The starting design was a nanobody (VHH) directed at ubiquitinyl hydrolase 1. All structures and binding effects described here were inferred by computation, not measured.

Target sequence: MKLARAIHFDESDQRVYASPARTGEWCIAGGFEFSDWTEGDLTGKARQAFANGFLGLETFGRVTFVAVTVVEPAELAQLTETLAGHFVDWYGAPSQDLARPVAAEELAQMRDLCEDHAPNTLLTVARELTSAGVREMFRALDPREAGLDQFALHGSLDEDH

Starting design: QVQLVETGGGLVQPGGSLRLSCTASGFTSRLSISNWVRQAPGKGLEWLSGIWVTVDVTYYADSVKGRFTISRDNAKNTLYLQMNSLQPDDTAVYFCARWVFGRRNGGTDYWGQGTQVTVSS

The two are predicted to dock like this:
Amino acid sequence: MKLARAIHFDESDQRVYASPARTGEWCIAGGFEFSDWTEGDLTGKARQAFANGFLGLETFGRVTFVAVTVVEPAELAQLTETLAGHFVDWYGAPSQDLARPVAAEELAQMRDLCEDHAPNTLLTVARELTSAGVREMFRALDPREAGLDQFALHGSLDEDH
Amino acid sequence: QVQLVETGGGLVQPGGSLRLSCTASGFTSRLSISNWVRQAPGKGLEWLSGIWVTVDVTYYADSVKGRFTISRDNAKNTLYLQMNSLQPDDTAVYFCARWVFGRRNGGTDYWGQGTQVTVSS
């Protein structure tokens, strides 16, 4: 099974996000945060989180680039519980049990996005507001195609053993 | 803006069946539960059933398990309640409600106007 991990090629995410994700934490798209946003919300660092940010599942911070990485079933199960707890604590979900199915769906969508890509494939997201709501576009980049192969990817180093 | 509209209420004999519909419009959040709630004459609100808008996971109050079935058709933006084995104490106004979860307000509830169901003995 595959998900994606936060990577940082430089310190730019520390400057552009109010709460940057930590290198190596598991990520999802996290577009649910923006579902009720309007143009008035797209200011400062919030604009960058909306436009290009993946959501880290340890810090719930944002990151621009993620790398496709193999995930273990037990680890995926724990991430599901963590995200369900986040919905209870921060989104007003009434209970862990009620939140678990939608947390599982968010992780399943990220798995589907990652499934057709080799480990170390880079993913980016672009979001825009439309009259029909938030539109998300995902792009997969081969590190060699993007000229990023000189950077060590956190997830791939873990898997070279 | 957001809107919920119930249809399908009416008069039915004891033991009969009805199917309620609720058409939703203007909702953009995928973190939401669609619900059926009823209010019998002179009583408070009673939650009956809920379903996530993005996944097929359903919840039922014990009072209606086995008799009522919640479902949805996302292509039509419509929520359904199939009610079987109706009895006079099922007489109530039936509301469609959407619980929308969000970081800013901890959640917001939206309600339809309700549809009357009368089970005559």
């Amino acid at each position: 099974m595959k998900l994606a991990r936060a990577i940082h090629f430089d310190e730019s995410d520390q400057r552009v996000y109010a709460s940057p994700a930590r290198t190596g934490e598991w990520c999802i798209a996290g577009g649910f945060e923006f579902s009720d946003w309007t143009e008035g919300d797209l200011t400062g660092k919030a604009r960058q989180a909306f436009a290009n940010g993946f959501l880290g599942l340890e810090t719930f911070g944002r990151v621009t680039f993620v790398a496709v990485t193999v995930v273990e079933p037990a680890e995926l199960a724990q991430l599901t519980e963590t995200l369900a707890g986040h919905f209870v604590d921060w989104y007003g979900a009434p209970s862990q049990d009620l939140a678990r199915p939608v947390a599982a769906e968010e992780l399943a969508q990220m798995r589907d996005l990652c499934e057709d890509h080799a480990p170390n494939t880079l993913l980016t997201v672009a979001r825009e507001l439309t009259s029909a709501g938030v539109r998300e576009m995902f792009r997969a980049l081969d590190p060699r195609e993007a000229g990023l192969d000189q950077f060590a990817l956190h997830g791939s180093l873990d898997e070279d053993h | 803006q957001v809107q919920l509209v119930e249809t399908g209420g009416g008069l039915v004999q004891p033991g009969g069946s009805l199917r309620l519909s609720c058409t939703a419009s203007g909702f953009t959040s995928r973190l939401s539960i669609s619900n059926w709630v009823r209010q019998a004459p002179g009583k408070g609100l009673e939650w009956l059933s809920g379903i996530w808008v993005t996944v097929d996971v359903t919840y039922y109050a014990d009072s209606v398990k086995g008799r009522f079935t919640i479902s949805r058709d996302n292509a039509k933006n419509t929520l359904y309640l199939q009610m079987n084995s109706l009895q006079p104490d099922d007489t109530a106004v039936y509301f469609c409600a959407r619980w929308v979860f969000g970081r800013r307000n901890g959640g917001t509830d939206y309600w339809g106007q309700g549809t009357q169901v009368t089970v005559s003995s």

Residues are numbered sequentially along each chain, not by an antibody scheme. In the binder's CDR1, L31 lay against target F32, F87, Y91 and V102, R30 formed a salt bridge with target E106, and T28 hydrogen-bonded to the backbone of target S35. Binder I33 and the CDR2 residues W52, V55, V57 and Y59 lined the target helix bearing L98, P101, V102 and E105. In CDR3, F101 covered target Y91 through P94, G102 made a backbone hydrogen bond with target Y91, and R103 and R104 paired with target E33 and D41, respectively.

## Trial 1: S29F+G107Y

The binder was changed by S29F+G107Y, and a large impairment of predicted binding followed. Binder S29 had grazed target S35, and binder G107 target Y91. The variant could not be placed reliably on the target, and the effects of the two added rings could not be separated.

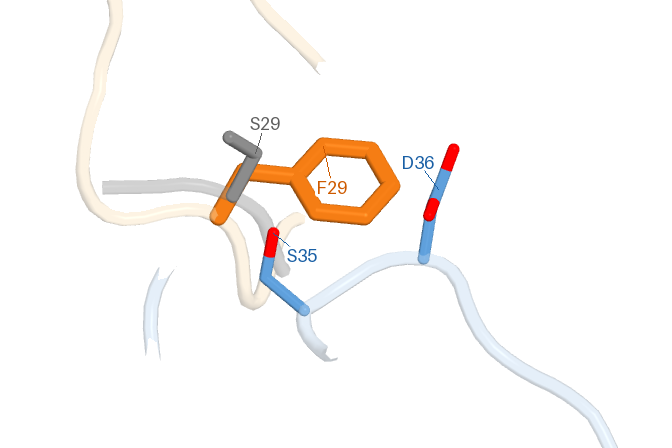
Binder edit S29F, with the old side chain gray, the new one orange, and target S35 and D36 blue. These views use one predicted model apiece and draw its polar contacts as dashes; only those that persist from model to model count as bonds in the text.

## Trial 2: W52V+R104V

Set against the running best, the W52V+R104V variant was predicted to bind far less well. Binder W52 had rested on target L98 and V102 and hydrogen-bonded to the L98 backbone, while binder R104 had paired with target D41. No dependable binding geometry emerged. Valine offers neither a broad ring nor a charge, so either loss could have contributed.

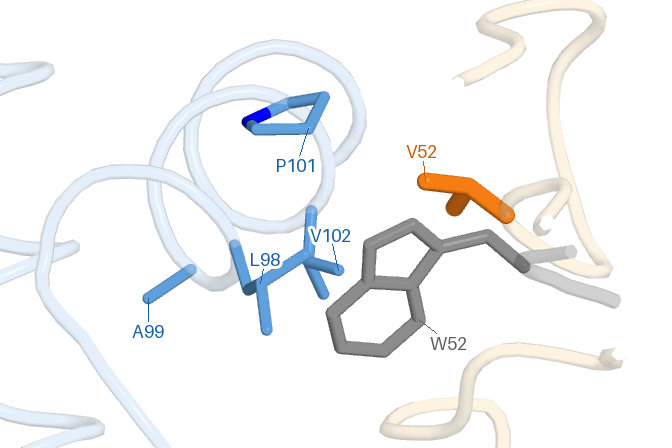
Binder edit W52V with target L98, A99, P101 and V102.

## Trial 3: S29R

Judged against the running best, S29R conferred diminished predicted binding. The binder's small serine had made only marginal contact with target S35. A long, charged side chain may have been hard to accommodate, but without a reliable model of the complex the cause remained open.

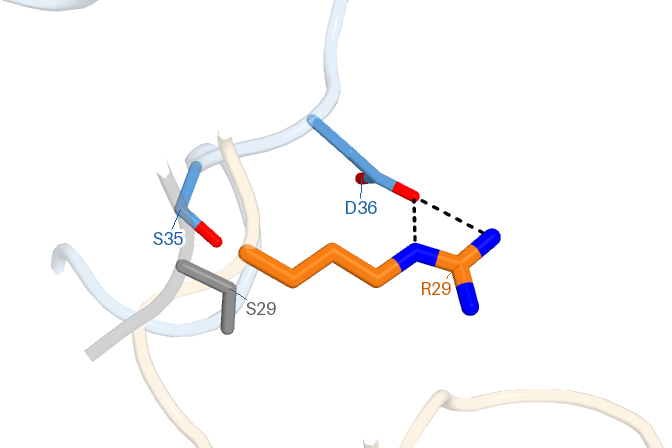
Binder edit S29R with target S35 and D36.

## Trial 4: S29T+R103G

The edits S29T+R103G were made, and computed binding was severely impaired. Binder S29 had only brushed target S35, whereas binder R103 had engaged target E33 and Y91. The variant's position on the target was uncertain. Glycine removes the side chain and can loosen a loop, although the threonine may also have been unfavorable.

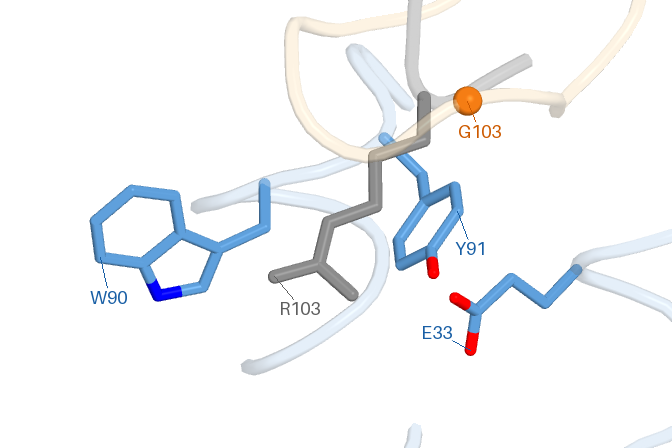
Binder edit R103G with target E33, W90 and Y91.

## Trial 5: W52F

The W52F variant was compared with the running best, and its predicted binding was far inferior. It yielded no trustworthy arrangement with the target. Phenylalanine is smaller than tryptophan and lacks its ring NH, suggesting that aromatic character alone could not replace the coverage of target L98 and V102 and the bond to the L98 backbone.

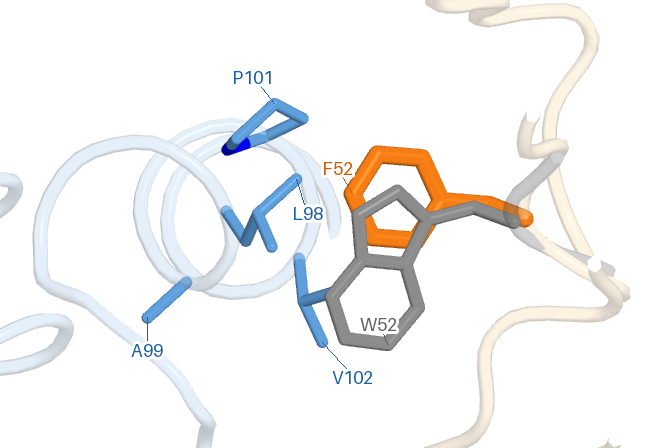
Binder edit W52F with target L98, A99, P101 and V102.

## Trial 6: R104N

Relative to the running best, R104N weakened predicted binding. Binder R104 had formed a salt bridge with target D41, which the shorter, neutral asparagine cannot make. That loss was a plausible cause, although the variant's contacts could not be determined.

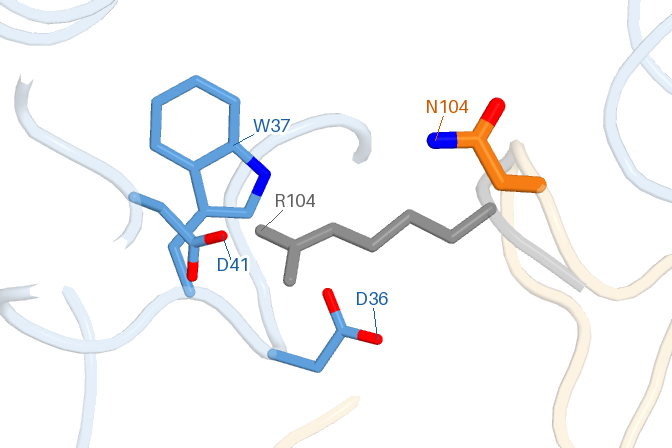
Binder edit R104N with target D36, W37 and D41.

## Trial 7: G107R

The binder was changed by G107R, and a large enhancement of predicted binding followed, making this the running best. The glycine had grazed target Y91, and the arginine only skimmed Y91 and G92. Binder R103 gained contact with target W90 but lost its salt bridge to E33, and binder V55 lost contact with target P101. These shifts did not explain so large a gain, though added positive charge may have suited the acidic target.

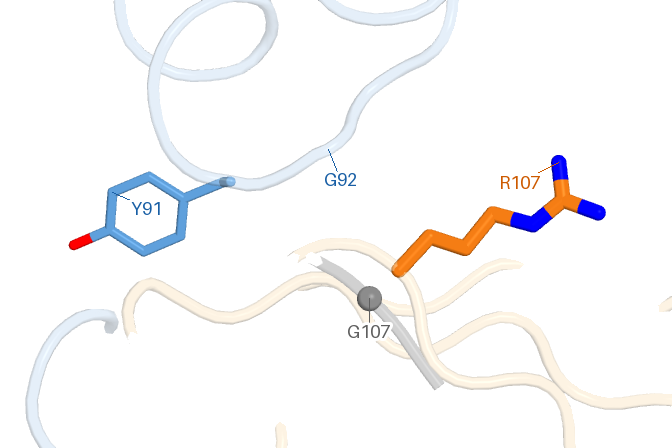
Binder edit G107R with target Y91 and G92.

## Trial 8: G102S

Set against the running best, the G102S variant showed superior predicted binding, and the edit was carried forward with G107R. The glycine's backbone hydrogen bond to target Y91 gave way to a bond between the serine and target D36. A small polar side chain suits such an acidic loop residue, and the exchange probably accounted for the gain.

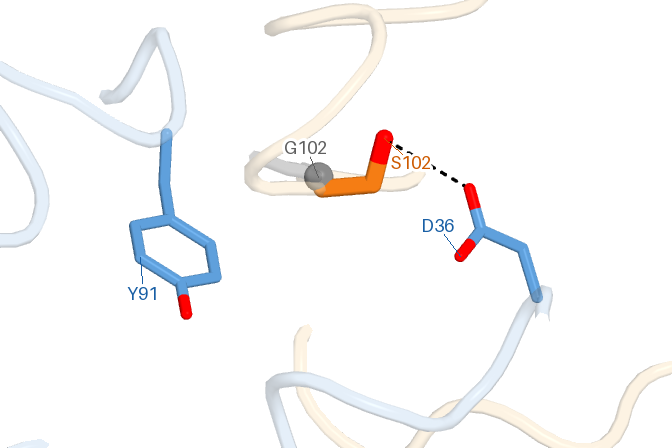
Binder edit G102S with target D36 and Y91.

## Trial 9: R107K

Judged against the running best, R107K conferred essentially no change in predicted binding and was not kept. The lysine settled against target G92, where the arginine had lightly met Y91 and G92. Their equivalence suggested that a long, positive side chain mattered more than its exact contacts.

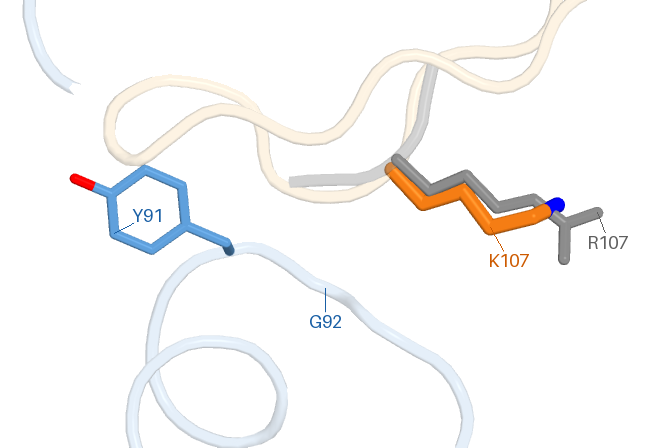
Binder edit R107K with target Y91 and G92.

## Trial 10: V57K

The edit V57K was introduced with no net effect on computed binding, and valine was retained. Both side chains lay against target P101, the hydrocarbon stem of lysine presumably standing in for valine.

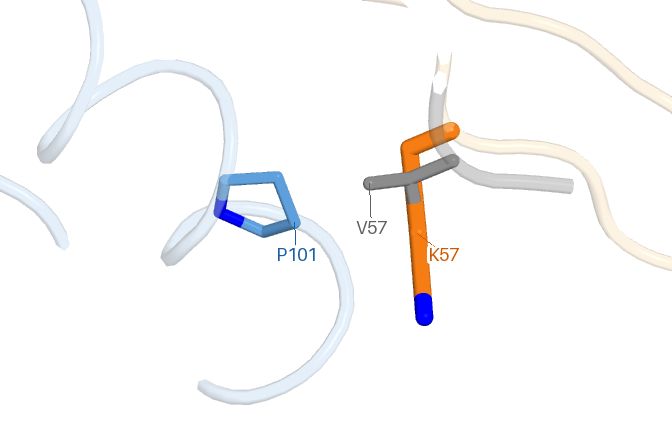
Binder edit V57K with target P101.

## Trial 11: D56P+R103P

The D56P+R103P variant was set against the running best, and its predicted binding was inferior. Binder position 56 had no consistent target contact before or after. Binder P103 kept the arginine's contact with target Y91 but not W90, and binder S102 gained a backbone hydrogen bond to target Y91. The lost contact, the lost positive charge or backbone restriction by either proline could have been responsible.

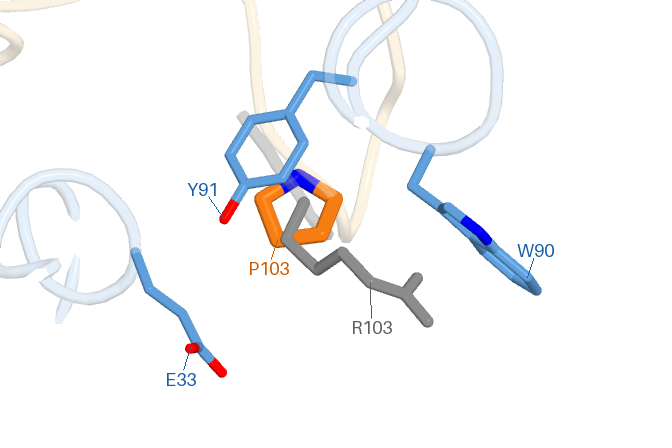
Binder edit R103P with target E33, W90 and Y91.

## Trial 12: R107Y

Compared with the running best, R107Y conferred diminished predicted binding. Like arginine, tyrosine only brushed target Y91 and G92. Binder S102 gained a backbone hydrogen bond to target Y91, while binder T28 lost a contact it had by then acquired with target G133. Since lysine had been tolerated, the loss of positive charge was a likely explanation.

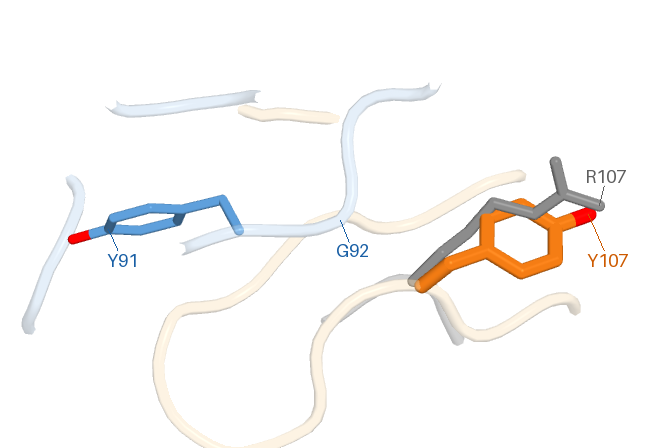
Binder edit R107Y with target Y91 and G92.

## Trial 13: N105D

The binder was changed by N105D, with no net effect on predicted binding, and the edit was dropped. The asparagine had faintly contacted target D36, and the aspartate had no lasting partner, consistent with a peripheral position. Elsewhere, binder R30 gained contact with target F32, and binder T28 parted from target G133.

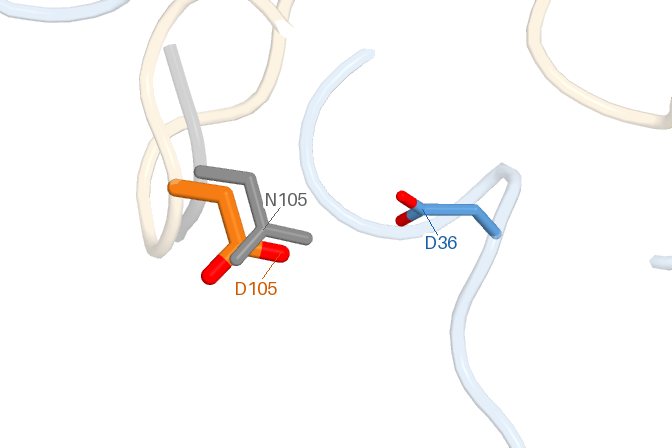
Binder edit N105D with target D36.

## Trial 14: R30I

The R30I variant was indistinguishable from the running best in predicted binding and was not adopted. The arginine's salt bridge to target E106 and hydrogen bond to Q109 were replaced by nonpolar contact with target F32, and binder T28 again lost target G133. The new packing may have offset the polar bonds, which often yield little net benefit when water competes for them.

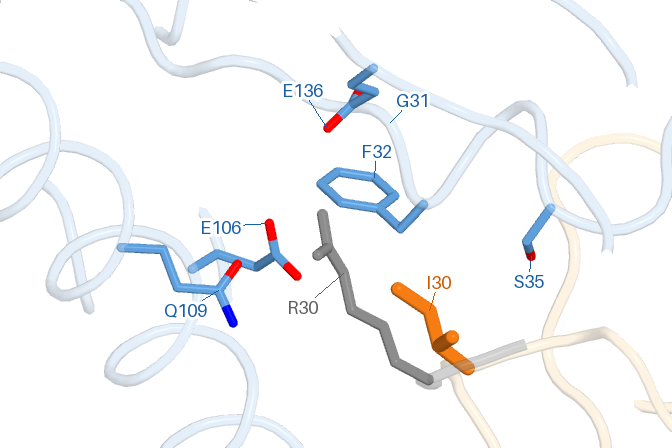
Binder edit R30I with target residues including F32, S35, E106 and Q109.

## Trial 15: V57F

Judged against the running best, V57F left modelled binding about the same, so valine stayed. The ring met target P101 as valine had and found no further partner, so its extra bulk apparently added nothing.

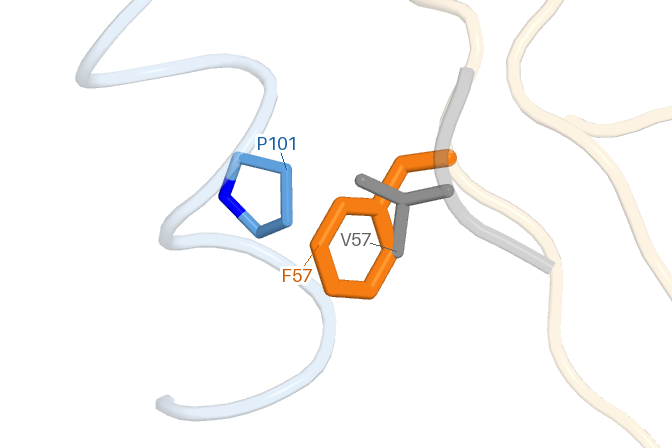
Binder edit V57F with target P101.

## Trial 16: S29Y+I33Y

The edits S29Y+I33Y were made, predicted binding was enhanced, and both were kept. Binder Y29 lay against target S35 and D36, where serine had scarcely reached S35, and binder Y33 preserved the isoleucine's contact with target L98. Binder R30 added packing against target F32 and E106 and a backbone hydrogen bond to S35. Broader CDR1 contact may explain the gain, but neither tyrosine was tested alone.

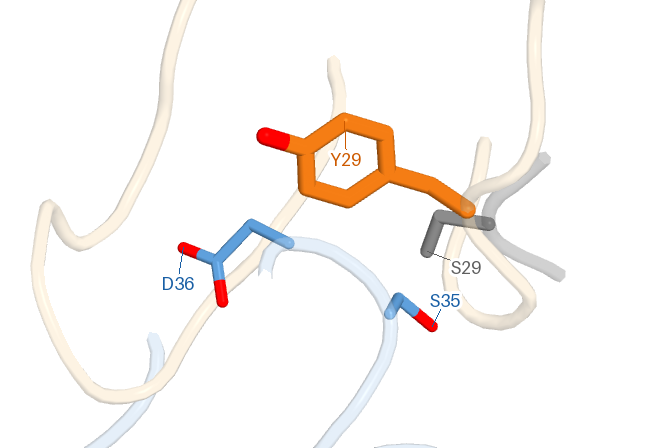
Binder edit S29Y with target S35 and D36.

## The resulting design and the target's preferences

The best design overall carried S29Y+I33Y+G102S+G107R. It was predicted to bind far better than the starting design, and its interface was modelled with confidence.

Final design: QVQLVETGGGLVQPGGSLRLSCTASGFTYRLSYSNWVRQAPGKGLEWLSGIWVTVDVTYYADSVKGRFTISRDNAKNTLYLQMNSLQPDDTAVYFCARWVFSRRNGRTDYWGQGTQVTVSS

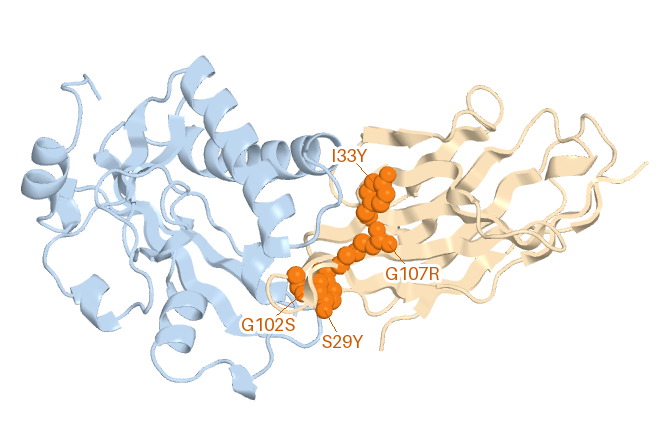
The whole final complex, with the target pale blue, the binder pale orange and the side chains that differ from the start as orange spheres.

The predictions favored a nonpolar core, with binder L31 against target F32, F87, Y91 and V102, binder F101 across target Y91 through P94, and binder Y33, W52 and Y59 around target L98. Within this core, only W52 was edited alone, and even phenylalanine could not replace it.

Around the core, they favored a positively charged CDR3, with arginine at 104 facing target D41, arginine or lysine at 107, and probably arginine at 103, which was changed only in paired edits. Serine was preferred to glycine at binder position 102, beside target D36. Tyrosines at binder positions 29 and 33 helped as a pair, while positions 30, 57 and 105 tolerated the replacements tried.

The predictions argued against shrinking binder W52, removing the charge at 104 or 107, or placing arginine at 29. Less certainly, they also disfavored glycine or proline at 103.